# A nanobody against the helical face of nitrogen regulatory protein P-II

The surface covered by the nanobody lay mainly on two helices of nitrogen regulatory protein P-II from Alphaproteobacteria and on nearby loops. It combined exposed leucines, alanines and prolines with charged and polar side chains. All complexes were modelled, and every binding outcome was a prediction drawn from them rather than a measurement.

Target sequence: MSISATQRVRIEILVDAPLVRLVVATAKEAGVTGYTLVRALGGEGAGGAWREDRVTGAADTKMIFLSVTTTEVADQLVEAFTPLLDSHRLIVWRSMVEVIRSEKF

Starting nanobody: QVQLQESGGGLVQAGGSLRLSCKASGITVSTYFVTWYRQAPGKERELVALIDPDDIRYTVDSVKGRFTISRDNVQNTVYLEMNNLKPEDTAVYYCNALNYKTAKQYWGQGTQVTVSS

In silico complex, binder last:
Amino acid sequence: MSISATQRVRIEILVDAPLVRLVVATAKEAGVTGYTLVRALGGEGAGGAWREDRVTGAADTKMIFLSVTTTEVADQLVEAFTPLLDSHRLIVWRSMVEVIRSEKF
Amino acid sequence: QVQLQESGGGLVQAGGSLRLSCKASGITVSTYFVTWYRQAPGKERELVALIDPDDIRYTVDSVKGRFTISRDNVQNTVYLEMNNLKPEDTAVYYCNALNYKTAKQYWGQGTQVTVSS
């Protein structure tokens, strides 16, 4: 059995939960057709610790926007989010990945 | 020229109320994601409330039930009604408008809110 693999770009954006709708809307305008939202349970950065718990509620948690897409769309995503990194405290990273059944991406 | 102008800040006693305004010119504010942020001295800027183009509104848990965001499309203005104010609410409050289609964003100059005990 032969399985084809194709290179794609995996984009992830860590964002405060109240801003996730803004990230989704911006990504769709950049050409994203599929994405997954992942809830972050907690973490720590330069600004201190944060975590999802009963005291802080869902509004104070962070989300990860995850999309596996073409290089062209990923470049458009990075361009769209670059001016927002500081103002909206986004953390954006990307990696090259191989996908199985590339026709779905 | 696009401008966002905050107003309505000031000194108020604990338990009091203020209404902040973010008046826009040069843009139609209803097509933007509008966010109120605040920053106290020595602290990071934090999100307070958001209203999106579909009129979906959101406030963080620390101010839920006390603060209300709203928009008046005729006056091209976004408001933050702040009730039952606490000393912890003391900060400079900023509005931000983001056009998600162009990634252009605009900031106001900020308005000081000081809550005395």
């Amino acid at each position: 059995m032969s399985i084809s693999a194709t290179q794609r770009v995996r984009i992830e954006i860590l964002v405060d939960a109240p801003l996730v709708r803004l990230v989704v809307a911006t990504a769709k305008e950049a050409g994203v057709t599929g994405y997954t939202l992942v809830r972050a349970l907690g973490g720590e950065g330069a600004g201190g610790a944060w975590r999802e718990d009963r005291v802080t509620g869902a509004a104070d948690t962070k989300m990860i926007f995850l999309s596996v897409t073409t290089t062209e769309v990923a470049d458009q995503l990075v361009e769209a989010f670059t001016p927002l990194l500081d103002s909206h405290r986004l953390i954006v990273w990307r990696s090259m990945v191989e996908v199985i059944r590339s026709e779905k991406f | 020229q696009v401008q966002l102008q905050e107003s309505g800040g000031g000194l108020v006693q604990a338990g009091g109320s203020l209404r902040l305004s973010c008046k826009a010119s040069g843009i139609t504010v209803s097509t933007y994601f509008v966010t109120w942020y605040r920053q106290a001295p020595g602290k990071e800027r934090e999100l307070v409330a958001l209203i999106d183009p579909d009129d979906i509104r959101y406030t963080v848990d620390s101010v839920k039930g006390r603060f209300t965001i709203s928009r008046d499309n005729v006056q091209n203005t976004v408001y933050l009604e702040m009730n039952n104010l606490k000393p912890e609410d003391t900060a400079v409050y900023y509005c931000n408008a983001l056009n998600y289609k162009t990634a252009k964003q605009y900031w106001g100059q900020g308005t000081q809110v000081t809550v005395s005990s």

Residues were numbered sequentially along each chain, without an antibody numbering scheme. Initially, the nanobody's CDR1 and CDR2 covered the target helix bearing P18, L19, R21, L22 and A25. CDR3 reached across to the second helix, around target A80, P83 and L84, while the framework touched the following loop at S87.

A script chose the mutations, all of them in the nanobody. Each trial was compared with the current lead, at first the starting design, and its mutations were carried forward only if the modelled interface improved.

## The CDRs and the two target helices

In trial 1, L50Y caused the modelled interface to deteriorate. The CDR2 leucine had rested against target P18, whereas the tyrosine variant could not be placed with confidence. A rigid aromatic ring may have been too large for this space.

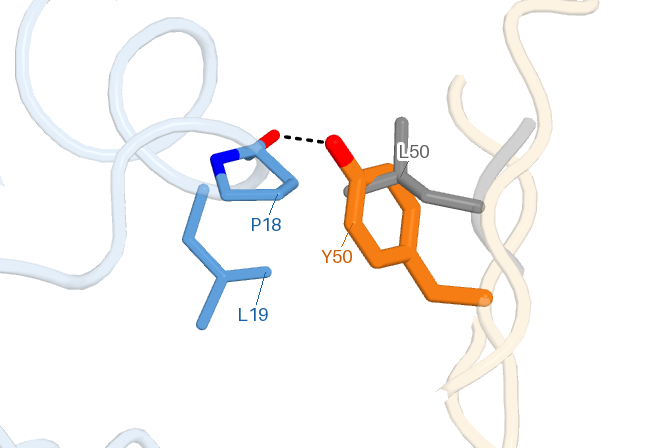
L50Y beside target P18 and L19, with the old side chain in gray, the new one in orange and target residues in blue. These views use one predicted model apiece and draw its polar contacts as dashes; a bond that most other predictions lack is treated as absent in the text.

Trial 2 combined A103N+Q105N in CDR3 and left the modelled interface essentially unchanged. N103 touched target A80 as alanine had. The shortened amide at 105 kept its hydrogen bond to target S87 but lost the one to the P83 backbone, which therefore seemed dispensable in this pairing.

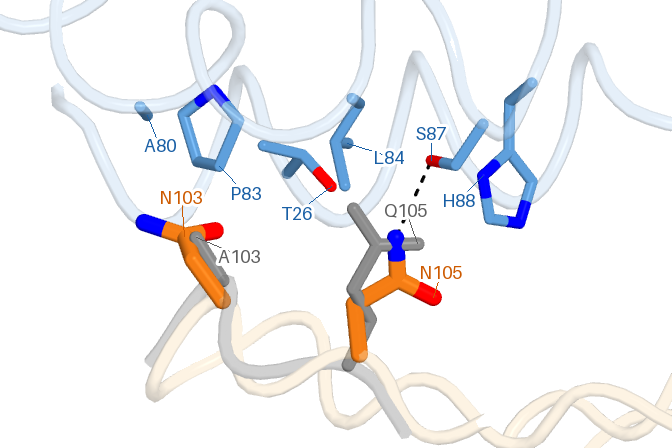
A103N+Q105N with target T26, A80, P83, L84, S87 and H88.

T28I, in trial 3, made no appreciable difference. Neither residue at this CDR1 position held a stable contact with the target, so the added hydrophobic surface had nothing to cover.

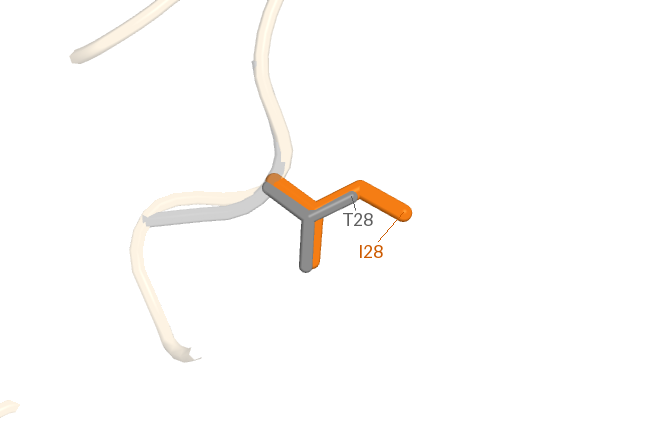
T28I, with no target residue near enough to be drawn.

Trial 4 introduced T59A, and the modelled interface held steady. The CDR2 threonine had only grazed target A59, and the alanine replacing it made no persistent contact, so little was at stake.

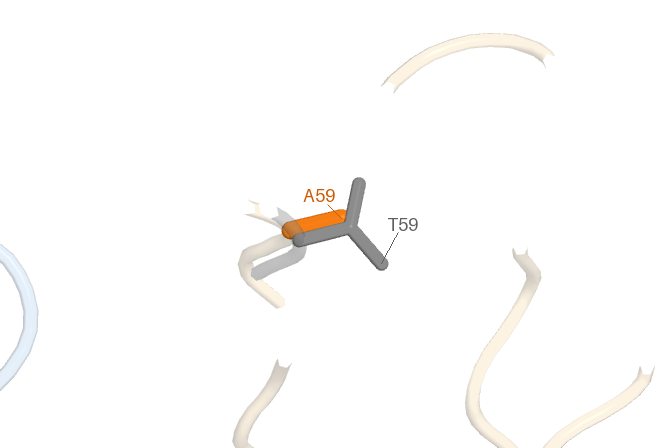
T59A, with no target residue within drawing range.

With Y100G in trial 5, the modelled interface deteriorated. The CDR3 tyrosine had lain across target A25, T26 and E29, and the glycine variant had no reliable binding orientation. Glycine removes that cover and loosens the backbone, and either effect could have mattered.

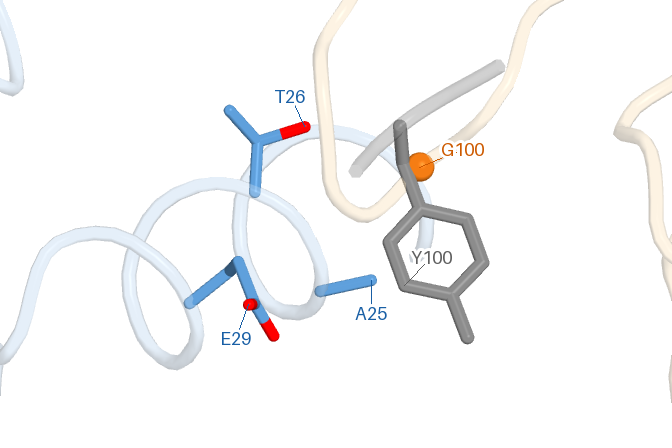
Y100G with target A25, T26 and E29.

Trial 6, N96R+A103G, brought a large deterioration. In CDR3, N96 had lightly touched target H88 and A103 had sat against target A80, but the variant's placement was uncertain. Crowding by a long, charged arginine and added flexibility from glycine were both plausible causes.

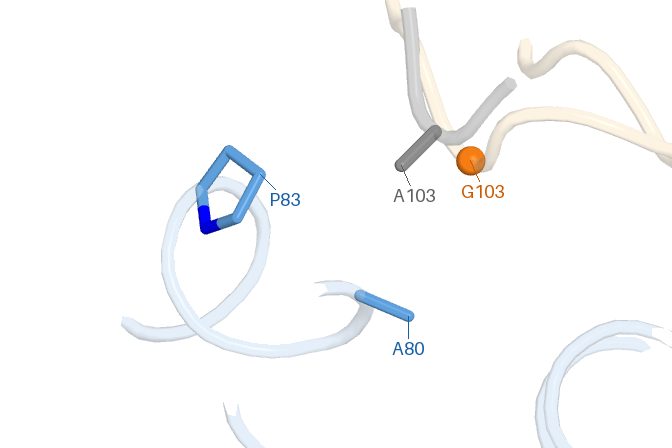
A103G near target A80 and P83, with the variant superimposed on the earlier design's pose.

## Around target R21 and its helix

D52V, in trial 7, left the modelled interface about where it was. The CDR2 aspartate had formed a salt bridge with target R21, which valine merely brushed. Exposed salt bridges often contribute little because both charges are otherwise well hydrated, and that may have applied here.

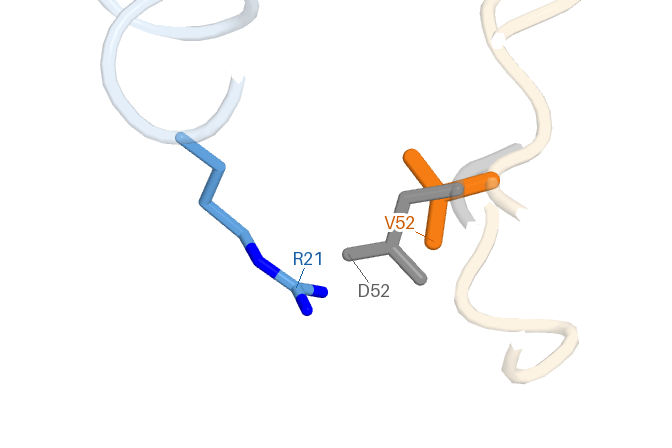
D52V beside target R21.

Trial 8 paired Y100P+A103S, with a neutral result. Proline still covered target A25 and T26, though not E29, while serine kept the contact with target A80 and added a hydrogen bond to its backbone. An aromatic ring at 100 was thus unnecessary in this combination, although the serine might have offset a loss.

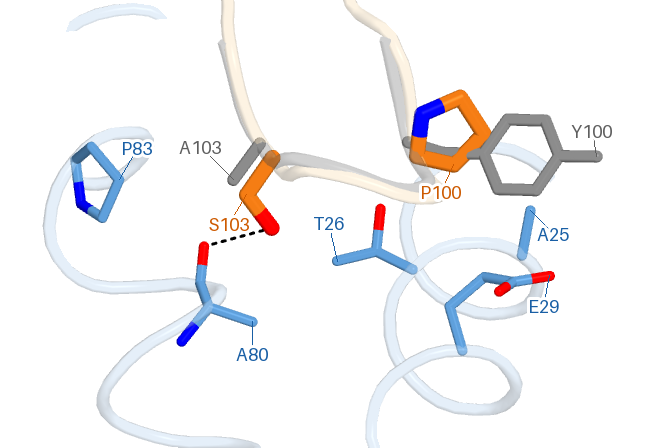
Y100P+A103S with target A25, T26, E29, A80 and P83.

The modelled interface deteriorated sharply with F33L+T59W in trial 9. F33 in CDR1 had spanned target R21, L22 and A25, whereas T59 was peripheral. No dependable complex emerged, so the loss of the flat ring could not be separated from the arrival of a bulky tryptophan.

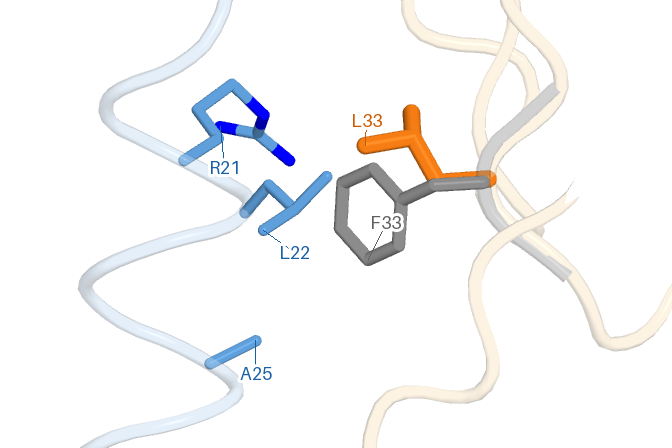
F33L near target R21, L22 and A25, with the variant overlaid on the earlier design's pose.

In trial 10, F33V+Q105F made the modelled interface deteriorate. Valine offered less surface for the patch F33 had covered, and phenylalanine could not reproduce the hydrogen bonds from Q105 to target S87 and the P83 backbone. Either might explain why the variant lacked a well-defined position.

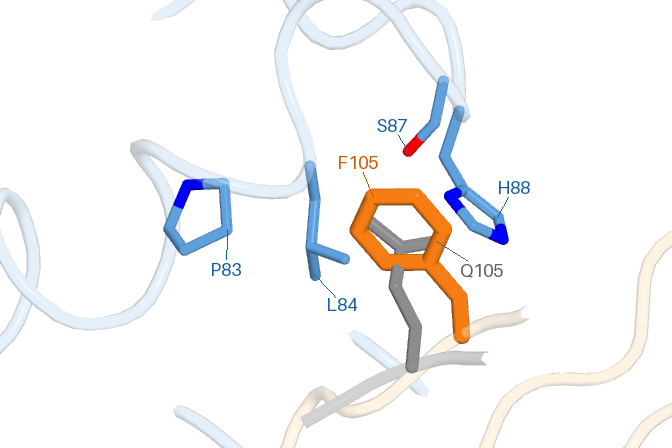
Q105F with target P83, L84, S87 and H88.

L50M+Y100V, in trial 11, produced no real change. Methionine shifted the contact at 50 from target P18 to L19, and valine touched target A25, T26 and E29 as tyrosine had. Both retained hydrophobic cover, which probably explained why the pair was tolerated.

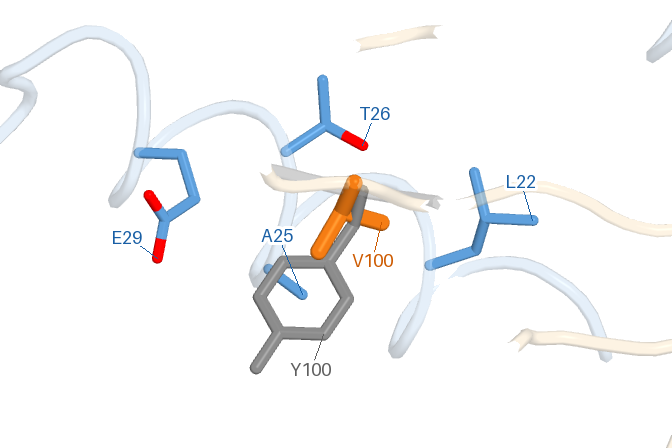
Y100V with target L22, A25, T26 and E29.

A large deterioration followed F33Q+I56A in trial 12. F33 and the CDR2 residue I56 had both leaned on target R21, whose long aliphatic stem can support nonpolar neighbours. Making one polar and truncating the other may have stripped away this packing, but the complex was too uncertain to show it.

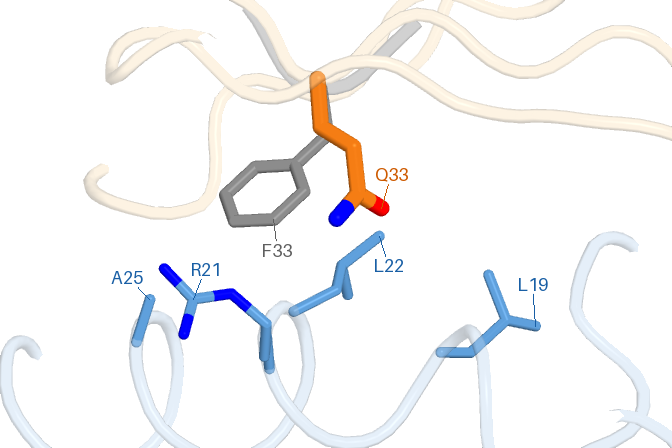
F33Q near target L19, R21, L22 and A25, with the variant placed on the earlier design's pose.

Trial 13 made the single mutation I56V, and the modelled interface stayed level. Valine still lay against target R21, and the nanobody's L50 gained a contact with target L19. A slightly smaller branched side chain apparently sufficed.

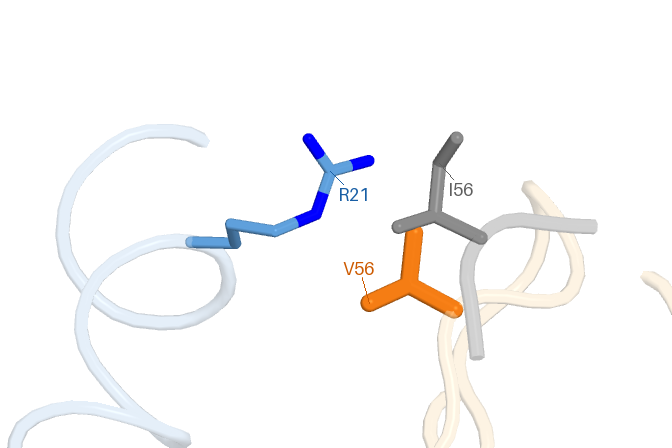
I56V beside target R21.

## Between target L22 and H88

In trial 14, T35L improved the modelled interface and became the current lead. The CDR1 threonine had scarcely reached target L19, whereas leucine packed against target L22 and H88. The nanobody's framework Y37 now lay against H88 and hydrogen-bonded to it, and Q105 also bonded to it, although framework R45 lost its bond to the target D86 backbone. The longer nonpolar side chain probably filled a gap and helped seat the histidine.

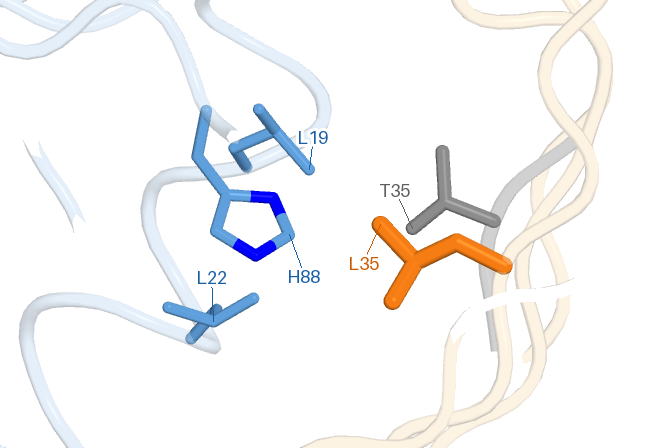
T35L with target L19, L22 and H88.

F33Y, in trial 15, led to a deterioration. Of target R21, L22 and A25, tyrosine retained only L22. The nanobody's L35 and Q105 also lost their contacts with target H88, although N96 gained a hydrogen bond to it. This mutation isolated position 33 and suggested that even an added hydroxyl disturbed the ring's fit.

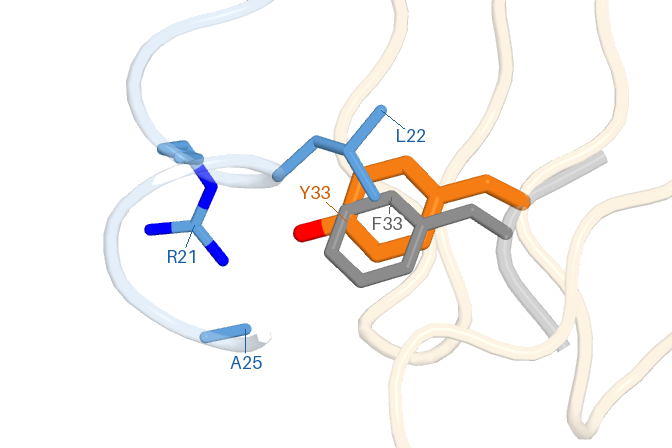
F33Y with target R21, L22 and A25.

Trial 16 introduced L50V+A103Q, which improved the modelled interface, and both were carried forward. Valine touched target L19 as well as P18. Glutamine extended beyond target A80 to T26, P83 and L84, bridging the two helices. Elsewhere in the nanobody, L35 gained target L19 and L98 gained H88, while Y100 lost E29. The broader packing probably helped, but neither mutation could be credited alone.

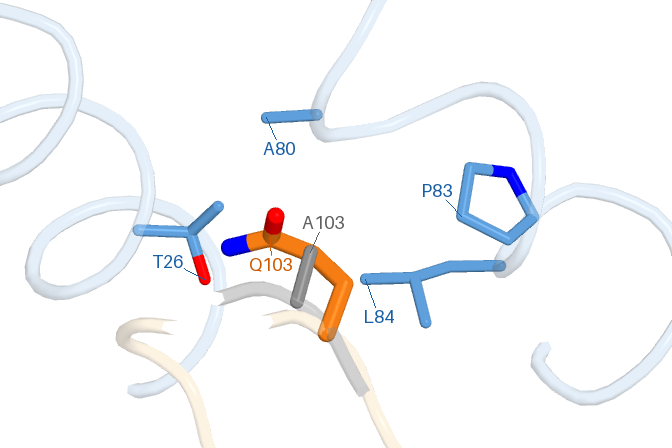
A103Q with target T26, A80, P83 and L84.

When Y100V was made alone in trial 17, the modelled interface deteriorated. Tyrosine had by then rested only on target A25, and valine added T26 and E29. New contacts also joined nanobody E44, N96 and W107 to target R89, H88 and S87, respectively. However, nanobody L98 lost H88 and Q103 lost L84. The contacts did not clearly explain the result, but the contrast with trial 11 suggested that valine's effect depended on the surrounding sequence.

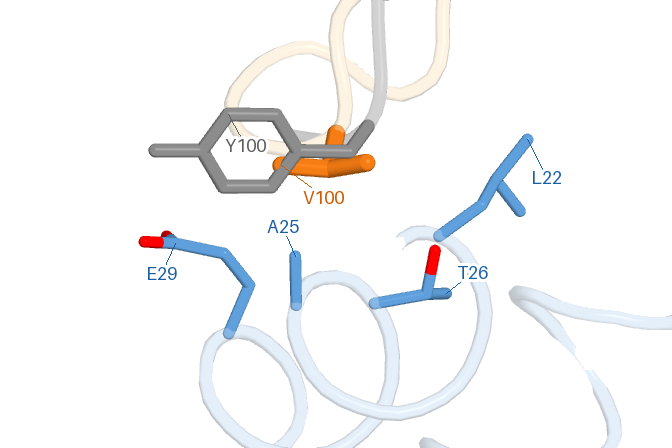
Y100V beside target L22, A25, T26 and E29.

With Y58R+L98T in trial 18, the modelled interface improved, and the pair entered the current lead. Arginine in CDR2 lay against target P18 as tyrosine had. Threonine in CDR3 kept target L22, gave up L84 and exchanged packing on H88 for a hydrogen bond. Nanobody R45 regained the target D86 backbone and W107 touched S87, while L47 lost L19 and Q105 lost its bond to H88. Threonine's methyl and hydroxyl plausibly suited a site between a leucine and a histidine, though its contribution was not isolated.

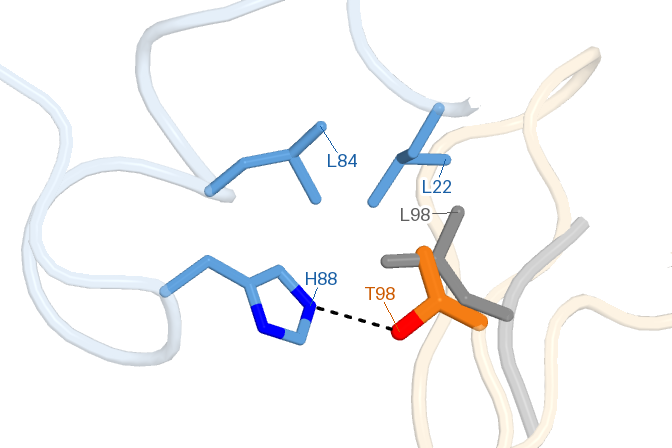
L98T with target L22, L84 and H88.

Trial 19, I56L+N96Y, made the modelled interface deteriorate severely. L56 still touched target R21, and Y96 packed and hydrogen-bonded against target H88, which asparagine had only skimmed. Yet nanobody L35 lost H88, and R45 lost its bonds to the target backbone at D86 and S87. Nanobody L47 regained L19, and R58 bonded to the P18 backbone but approached the like-charged R21. Tyrosine may have displaced better interactions, although I56L could also have contributed.

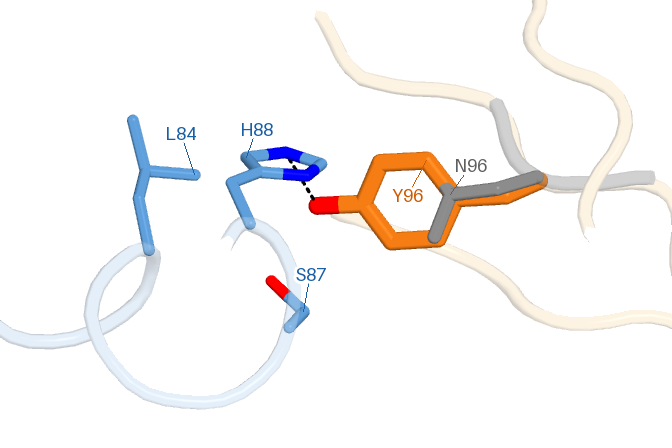
N96Y with target L84, S87 and H88.

## The interface as a whole

The best design was that of trial 18, carrying T35L+L50V+Y58R+L98T+A103Q. Its interface was modelled with confidence and was greatly improved over the starting one.

Final nanobody: QVQLQESGGGLVQAGGSLRLSCKASGITVSTYFVLWYRQAPGKERELVAVIDPDDIRRTVDSVKGRFTISRDNVQNTVYLEMNNLKPEDTAVYYCNATNYKTQKQYWGQGTQVTVSS

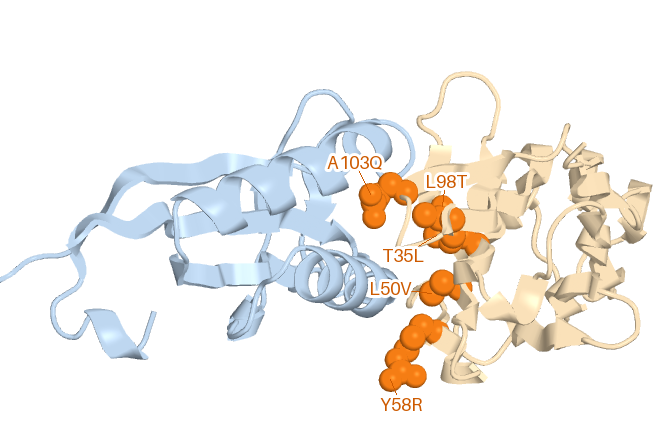
The final complex, with the target in pale blue, the nanobody in pale orange and side chains differing from the start as orange spheres.

The predictions favored close nonpolar cover of the first target helix. That meant phenylalanine at nanobody position 33 over target R21, L22 and A25, leucine at 35 between target L19 and H88, and an aliphatic residue such as valine at 50 against target P18 and L19. Isoleucine or valine served at 56, and tyrosine was the safest choice at 100.

Towards the second helix and its loop, the favored design used polar side chains. Nanobody Q103 spanned the helices, Y37 and T98 hydrogen-bonded to target H88, and Q105 and R45 held the stretch around target S87. Q103 and T98 were supported only as members of pairs, as was R58. The salt bridge from nanobody D52 appeared optional, and the mutations T28I and T59A offered nothing.

The predictions argued against replacing the nanobody's F33, putting tyrosine at 50 or reducing 100 to glycine. Less certainly, because the evidence came from paired mutations, they also disfavored bulky residues at 96. Additional contacts were not enough in themselves, particularly when they came at the expense of existing packing around target H88.